User: The target is the bacterial DNA sulfur modification protein DndE: MRPPVEHVRVSTKGKEILIKIKRRTGLEHWNEVCRVALCHSLSNPTSPPKLERVSDSTIDIEWKTFAGQYQKEFAAMIMLRSKQHGININDREEIAQYFRSHLERGIVSLQTSKDVSSLFHYSQHFELKDNP

The starting design is a 74-residue minibinder: MESLFYFFAKEFGKFGDEKSIIRFIKRRKVKDKKEFIKAIVKFVVSQEFSENEYDKIIKVISWILIFLILDDND

Predicted complex (target, then binder):
């Protein structure tokens, strides 16, 4: 129920990647691409690598705007993954760092995935591919 | 709603393959996807599952959200 962050932020590198993804996919809004990126990372059962040094871009999205009508669903997935990966869910800094690690992994994986085009063909076609 | 929820929890374990469940749900209307995701998340946080079951459930939820985000874009 409690959001993992009050504000969703993206690194300068992450923003550059998101711009390219938006151009290839036609998604209009930062929150849409970031939601997809987060979900893509959460679908991977491994713990995301801890972020080292990141500089913040101008992207700053309030949690309510980021999650939209799925606030509980996103918070629940982060909570469940956090528990699986040994994150202290009562440590606000630790869970926020964990959330950010998922988001940044998701952004990179969308760009580097051979299946980025398949992801959008997937949404337009009837057949599913395995996990991109 | 409860029927749909129990259906997917059971079939998820039976199929052993989240791909088939994801394919089934992709074909559902946006309203049905929204109802399903809210119900299954509510159930999952109230129950205990094995690690493998959690991995499969979270993967299904993640892909339903991706479909919803892409489908609602227009």
């Amino acid at each position: 129920m409690r959001p993992p962050v009050e504000h969703v932020r993206v690194s300068t590198k992450g923003k550059e990647i998101l711009i390219k993804i938006k151009r290839r996919t036609g998604l209009e809004h930062w929150n849409e691409v970031c939601r997809v990126a987060l979900c893509h990372s959460l679908s991977n059962p491994t713990s995301p690598p801890k972020l080292e040094r990141v500089s913040d871009s101008t992207i700053d999205i309030e949690w309510k705007t980021f999650a939209g009508q799925y606030q509980k669903e996103f918070a629940a997935m982060i909570m469940l993954r956090s528990k699986q990966h040994g994150i202290n869910i009562n440590d606000r800094e630790e869970i926020a760092q964990y959330f950010r690690s998922h988001l940044e992994r998701g952004i990179v994986s969308l760009q580097t995935s051979k299946d980025v085009s398949s992801l959008f063909h997937y949404s337009q076609h009837f057949e599913l591919k395995d996990n991109p | 709603m409860e029927s749909l929820f129990y259906f997917f929890a059971k079939e998820f374990g039976k199929f052993g393959d989240e791909k088939s469940i994801i394919r089934f749900i992709k074909r559902r209307k946006v309203k049905d996807k929204k109802e399903f995701i809210k119900a299954i998340v509510k159930f999952v946080v109230s129950q205990e599952f094995s690690e493998n079951e959690y991995d499969k459930i979270i993967k299904v939820i993640s892909w339903i959200l991706i479909f919803l985000i892409l489908d609602d874009n227009d």

How does it sit on the target?

Advisor: Binder helix 4 lays I58, I61, L65, I66 and I69 along a largely nonpolar surface that includes target V36, C39, L42, F74 and M77. Salt bridges join binder K38, on helix 3, to target E73, and binder D55 to target R81. These structures and all the binding effects are model predictions, so experiments might show something different.

User: Taking that as the template, the best design so far, what does I66A+L68Q do?

Advisor: On helix 4, I66 touches target V36 and C39, and L68 touches target Y70. Predicted affinity falls sharply. Q68 still meets Y70, but A66 no longer reaches V36, and binder L65 loses much of its packing. Less nonpolar coverage is the likely cause.

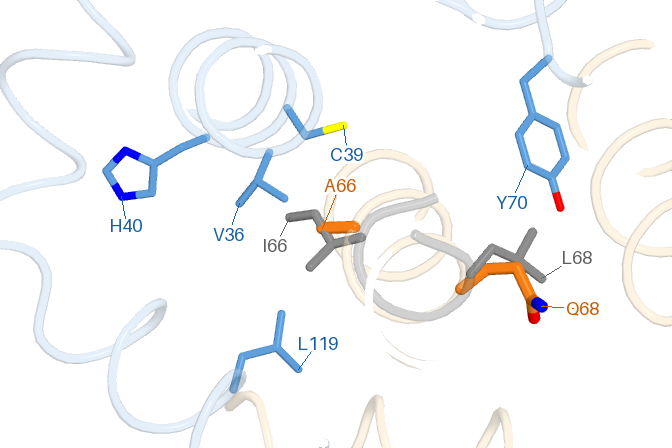
I66A+L68Q near target V36, C39 and Y70, with old side chains gray, new ones orange and target residues blue. In every panel, a dashed line is a polar contact in that particular model; a bond that most other predictions lack is treated as absent in the text.

User: What about K26F+L70K?

Advisor: K26, on helix 2, rests against target Y122, and L70, on helix 4, against target F120. The modelled interaction gets weaker. The binder shifts, with F26 meeting target F126 and K70 only grazing target L27 and E32. A charged side chain may suit the F120 patch poorly.

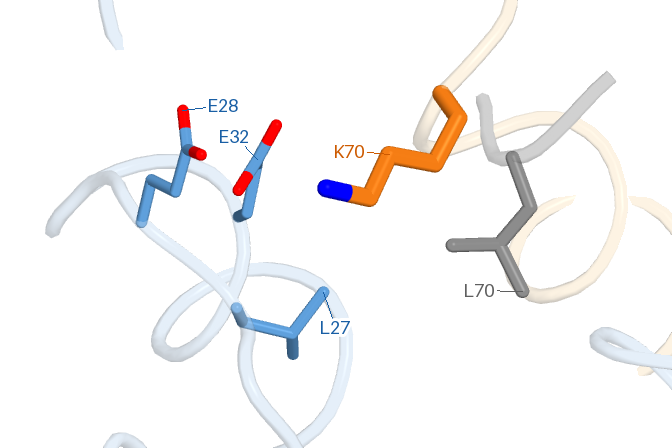
L70K near target L27, E28 and E32, with the old binder laid onto the new pose.

User: And R27E+V41Y?

Advisor: R27, on helix 2, has no stable target contact, while V41, on helix 3, lies against target E73. Predicted affinity falls. Y41 keeps that contact, but the pose shifts and binder D55 loses its hydrogen bond to target Q84. The ring may be too bulky.

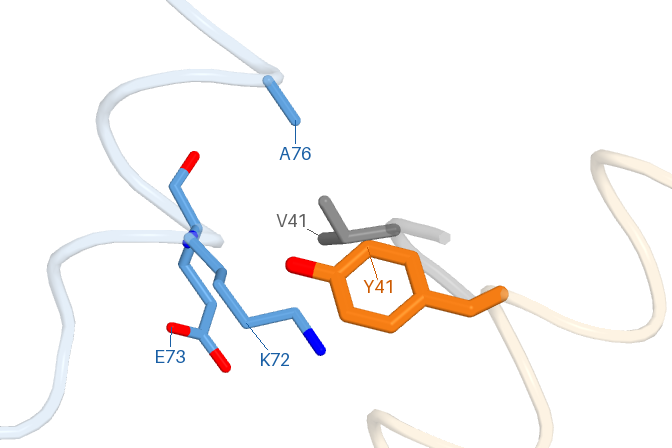
V41Y beside target K72, E73 and A76.

User: How does R23M+V41F fare?

Advisor: R23, on helix 2, has no lasting partner, and V41 touches target E73. The result is a weaker modelled interaction. F41 reaches target A76 too, but binder K38 loses its salt bridge to E73 and its hydrogen bond to target Q69. A ring here probably disturbs its neighbors.

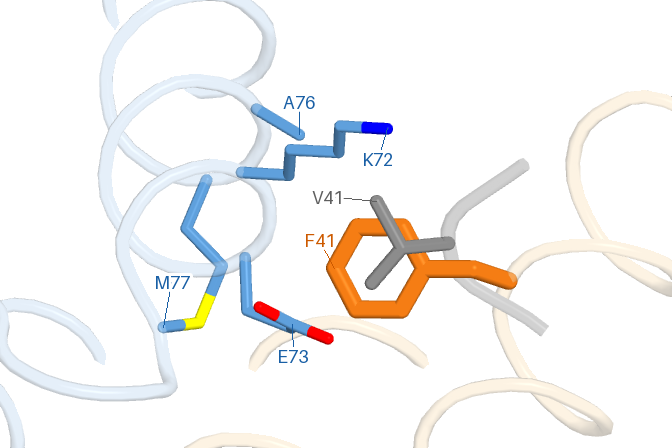
V41F with target E73, A76 and M77.

User: What happens with V45I+L70Q?

Advisor: V45, on helix 3, brushes target A76 and M79, and L70 contacts target F120. Predicted affinity is essentially unchanged, so the template stays. I45 remains peripheral, while Q70 keeps F120 and hydrogen-bonds to the target L119 backbone. Position 70 seems to tolerate a neutral polar group.

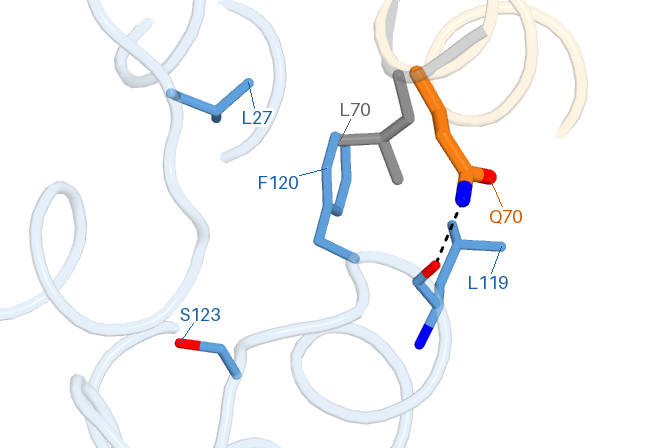
L70Q beside target L119, F120 and S123.

User: And K34L+V41Y?

Advisor: On helix 3, K34 lies against target Q69 and Y70, and V41 against target E73. Predicted affinity falls. L34 hardly reaches Y70, Y41 moves to target K72 and A76, and binder D55 again loses its bond to target Q84. This fits crowding at 41, though either mutation could contribute.

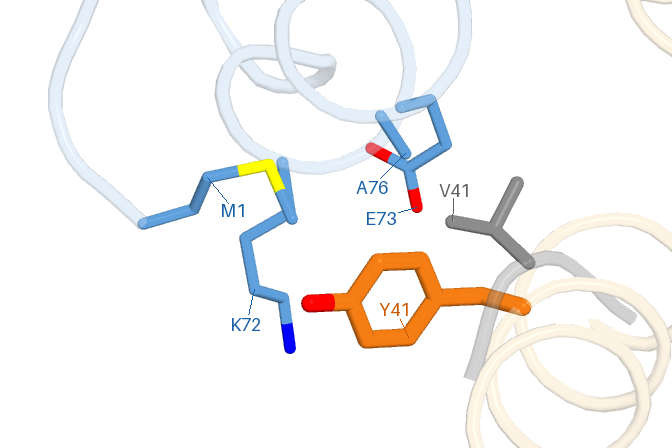
V41Y among target K72, E73 and A76.

User: What does L70I+D71E do?

Advisor: Near the end of helix 4, L70 touches target F120 and D71 skims target S123. Predicted affinity rises, and this becomes the template. I70 contacts target L119 as well as F120, and its backbone hydrogen-bonds to target Y122, which E71 only grazes. Isoleucine's branched shape may fit this nonpolar patch better, though the round does not separate the mutations.

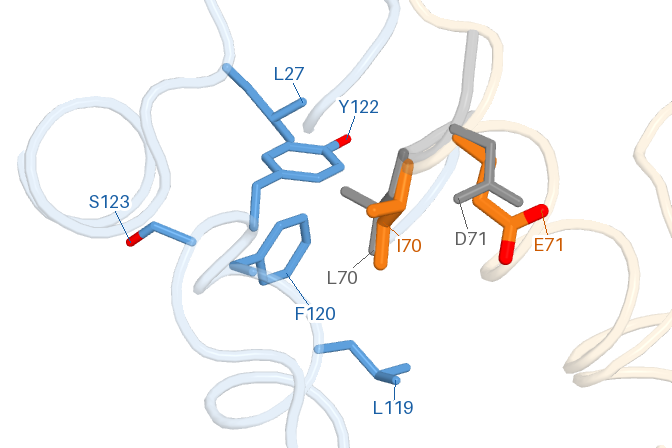
L70I+D71E with target L119, F120, Y122 and S123.

User: How about L65F+F67L?

Advisor: On helix 4, L65 nestles among target C39, Y70, F74 and M77, and F67 touches target L119. The modelled interaction weakens. Both keep their partners and F65 adds target E73, but binder D72 loses a hydrogen bond to target Q69. Despite its extra contact, the ring may fit less comfortably than leucine.

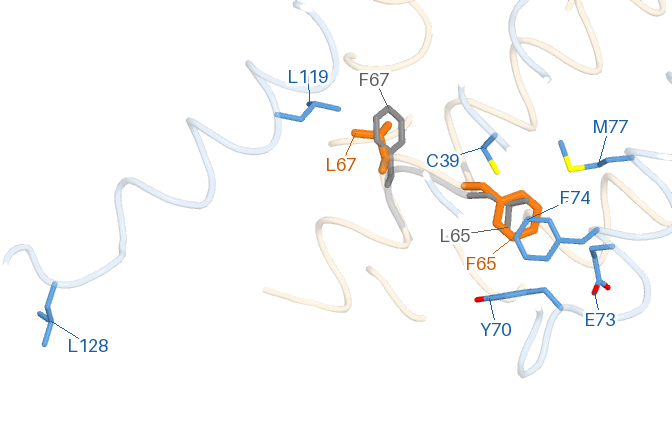
L65F+F67L with target C39, Y70, F74, M77 and L119.

User: And E51D+S62R?

Advisor: On helix 4, the E51 backbone hydrogen-bonds to target Q84, and S62 sits against target C39 and S43. Predicted affinity falls steeply. The binder cannot be placed reliably, so there are no new contacts to interpret. Arginine plausibly overfills serine's space.

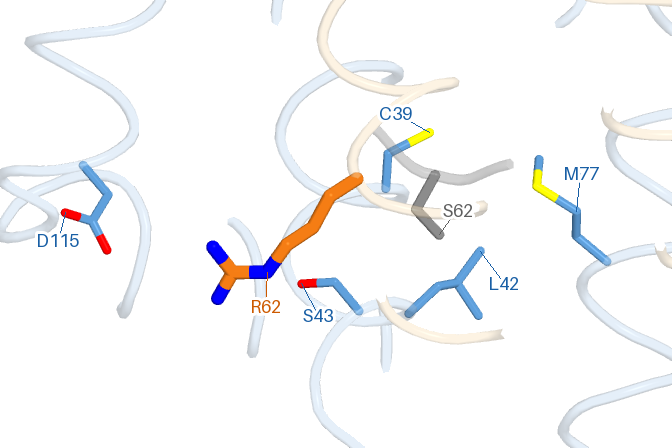
S62R near target C39, L42 and S43.

User: What comes of K38R+I58W?

Advisor: K38 forms the salt bridge to target E73, and I58, on helix 4, touches target L42 and R81. The modelled interaction gets much weaker. No trustworthy pose emerges. Arginine preserves the charge, so tryptophan's bulk is the likelier cause.

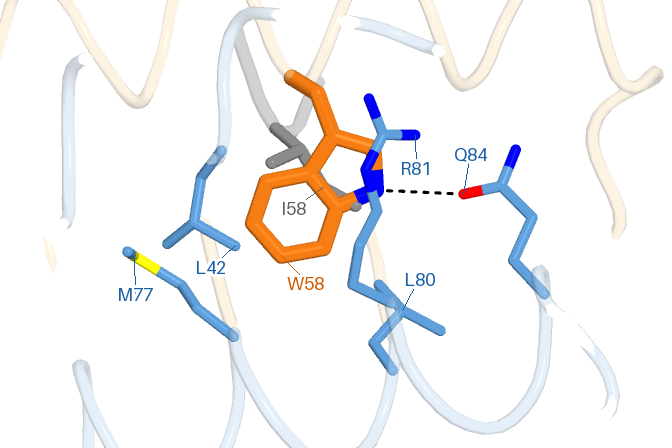
I58W near target L42, M77 and R81.

User: What about I37E+L68Y?

Advisor: I37, on helix 3, leans on target E73, and L68 on target Y70. There is a large fall in predicted affinity. E37 puts a negative charge beside E73, and Y68 has little contact with Y70. Repulsion and lost packing probably both matter.

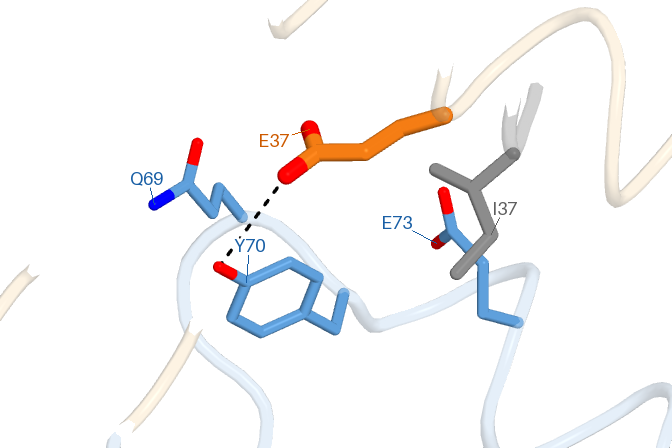
I37E beside target Q69, Y70 and E73.

User: And K26D+S62V?

Advisor: In this template K26 just brushes target L119, while S62 meets target C39 and S43. Predicted affinity falls a long way. D26 hydrogen-bonds to target Y122 and V62 adds target L42, but binder L65 loses target F74 and M77. Even valine may be large enough to unseat the helix.

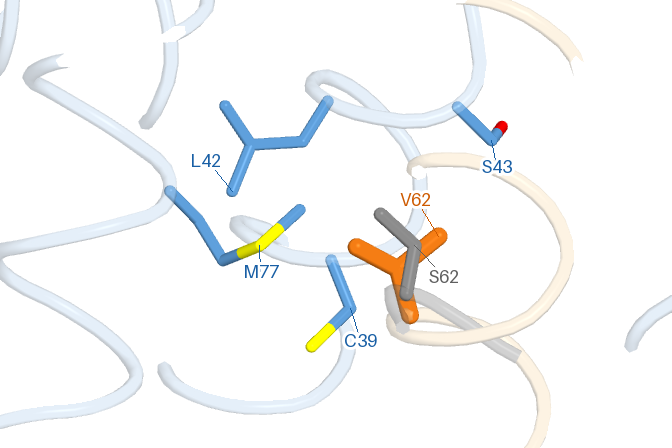
S62V among target C39, L42, S43 and M77.

User: How does V41Q+L65F do?

Advisor: V41 touches target E73, and L65 sits among target C39, Y70, F74 and M77. The modelled interaction becomes far weaker. Q41 hydrogen-bonds to E73 and F65 also reaches it, while binder L68 and I69 lose target Y70 and E32, respectively. Two larger side chains around E73 may displace the end of helix 4.

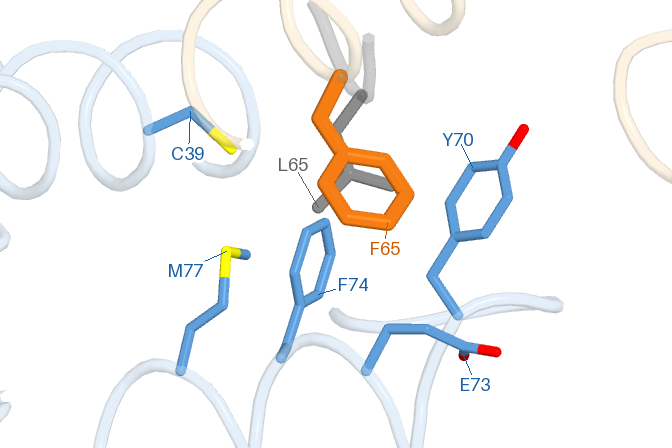
L65F among target C39, Y70, E73, F74 and M77.

User: What does K34H+L65E do?

Advisor: K34 now hydrogen-bonds to target Q69, and L65 fills that same nonpolar pocket. Predicted affinity drops heavily. H34 bonds to target Y70 instead, and E65 stays in the pocket but loses target M77. Burying a carboxylate away from water is probably costly.

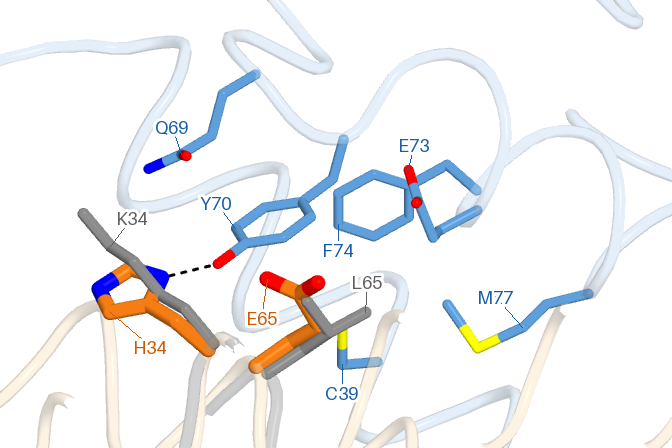
K34H+L65E with target Q69, Y70, F74 and M77.

User: And Y54F+I58M?

Advisor: On helix 4, Y54 touches target L80, and I58 touches target L42 and R81. The modelled interaction gets stronger, making this the template. F54 keeps L80 and adds target Q84, while M58 lies against target M77 and R81. Flexible methionine may settle where rigid tryptophan cannot, though losing the hydroxyl at 54 could matter as much.

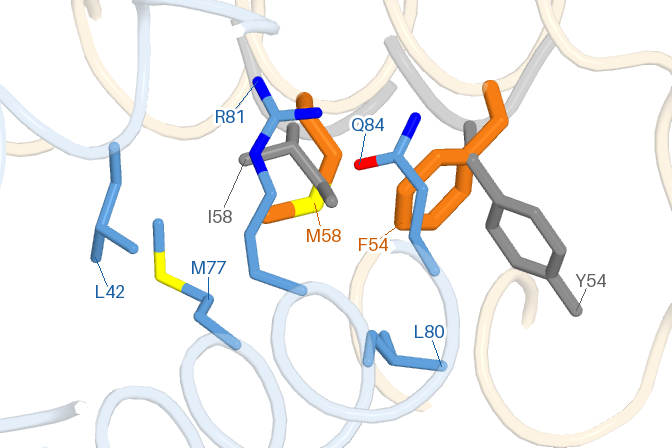
Y54F+I58M with target M77, L80, R81 and Q84.

User: What happens with I61M+S62K?

Advisor: I61, on helix 4, contacts target M77, and S62 now hydrogen-bonds to the target S43 backbone. Predicted affinity falls sharply. M61 keeps M77, and K62 gains a hydrogen bond to target H40 and a salt bridge to target D115. But the pose shifts, breaking binder K38's links to target Q69 and E73. Making room for lysine seems to cost more than its bonds repay.

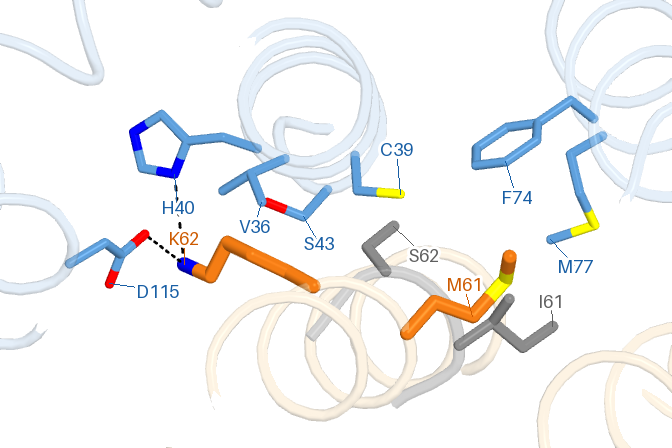
I61M+S62K with target H40, S43, M77 and D115.

User: And E18S+S62K?

Advisor: E18, on helix 2, has no consistent target contact, and S62 bonds to target S43. The modelled interaction is far weaker. The binder's placement is too uncertain to read contacts from, but S62K is shared with the previous round, which points toward the lysine.

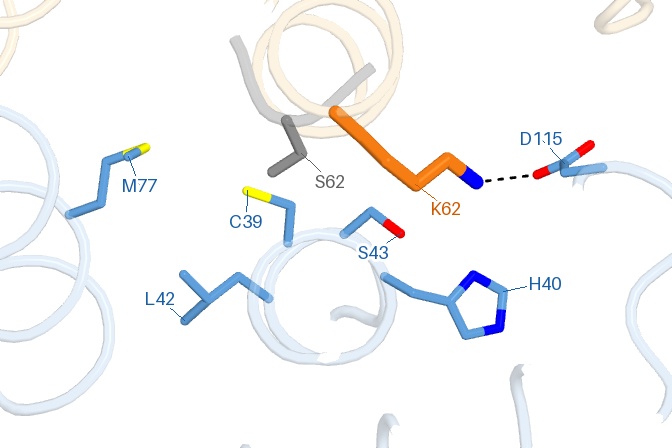
S62K near target C39, H40, S43 and D115.

User: Which design is best overall, and what does this target want?

Advisor: The best design carries Y54F+I58M+L70I+D71E: MESLFYFFAKEFGKFGDEKSIIRFIKRRKVKDKKEFIKAIVKFVVSQEFSENEFDKIMKVISWILIFLIIEDND

Its predicted affinity is far higher than the starting design's, and its interface is modelled with confidence.

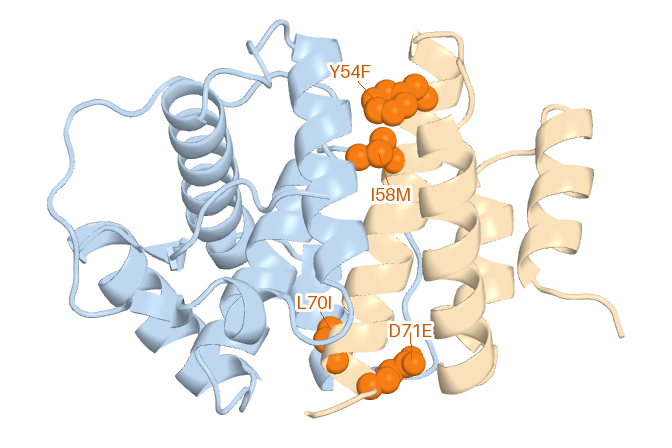
The final complex, with the target pale blue, the binder pale orange and side chains that differ from the start as orange spheres.

The predictions favor a closely fitted nonpolar face on binder helix 4. That means phenylalanine at 54 against target L80, methionine at 58 and leucine at 65 against target M77, and isoleucine at 70 against target L119 and F120, with binder I61, I66, L68 and I69 completing the surface. Position 62 appears to need a small residue such as serine, close against target S43. On helix 3, compact I37 and V41 sit by target E73, while the salt bridges from binder K38 to target E73 and from binder D55 to target R81 flank the packing.

The predictions disfavor larger side chains at binder positions 41 and 62, aromatic rings at 58 and 65, and negative charge at 37 or 65. Because the mutations come in pairs, these preferences are inferences, best supported where several substitutions agree, as at 41, 62 and 65. Across the rounds, predicted affinity rises with modest changes of shape that leave helix 4 seated, and a new contact is no guarantee of a gain.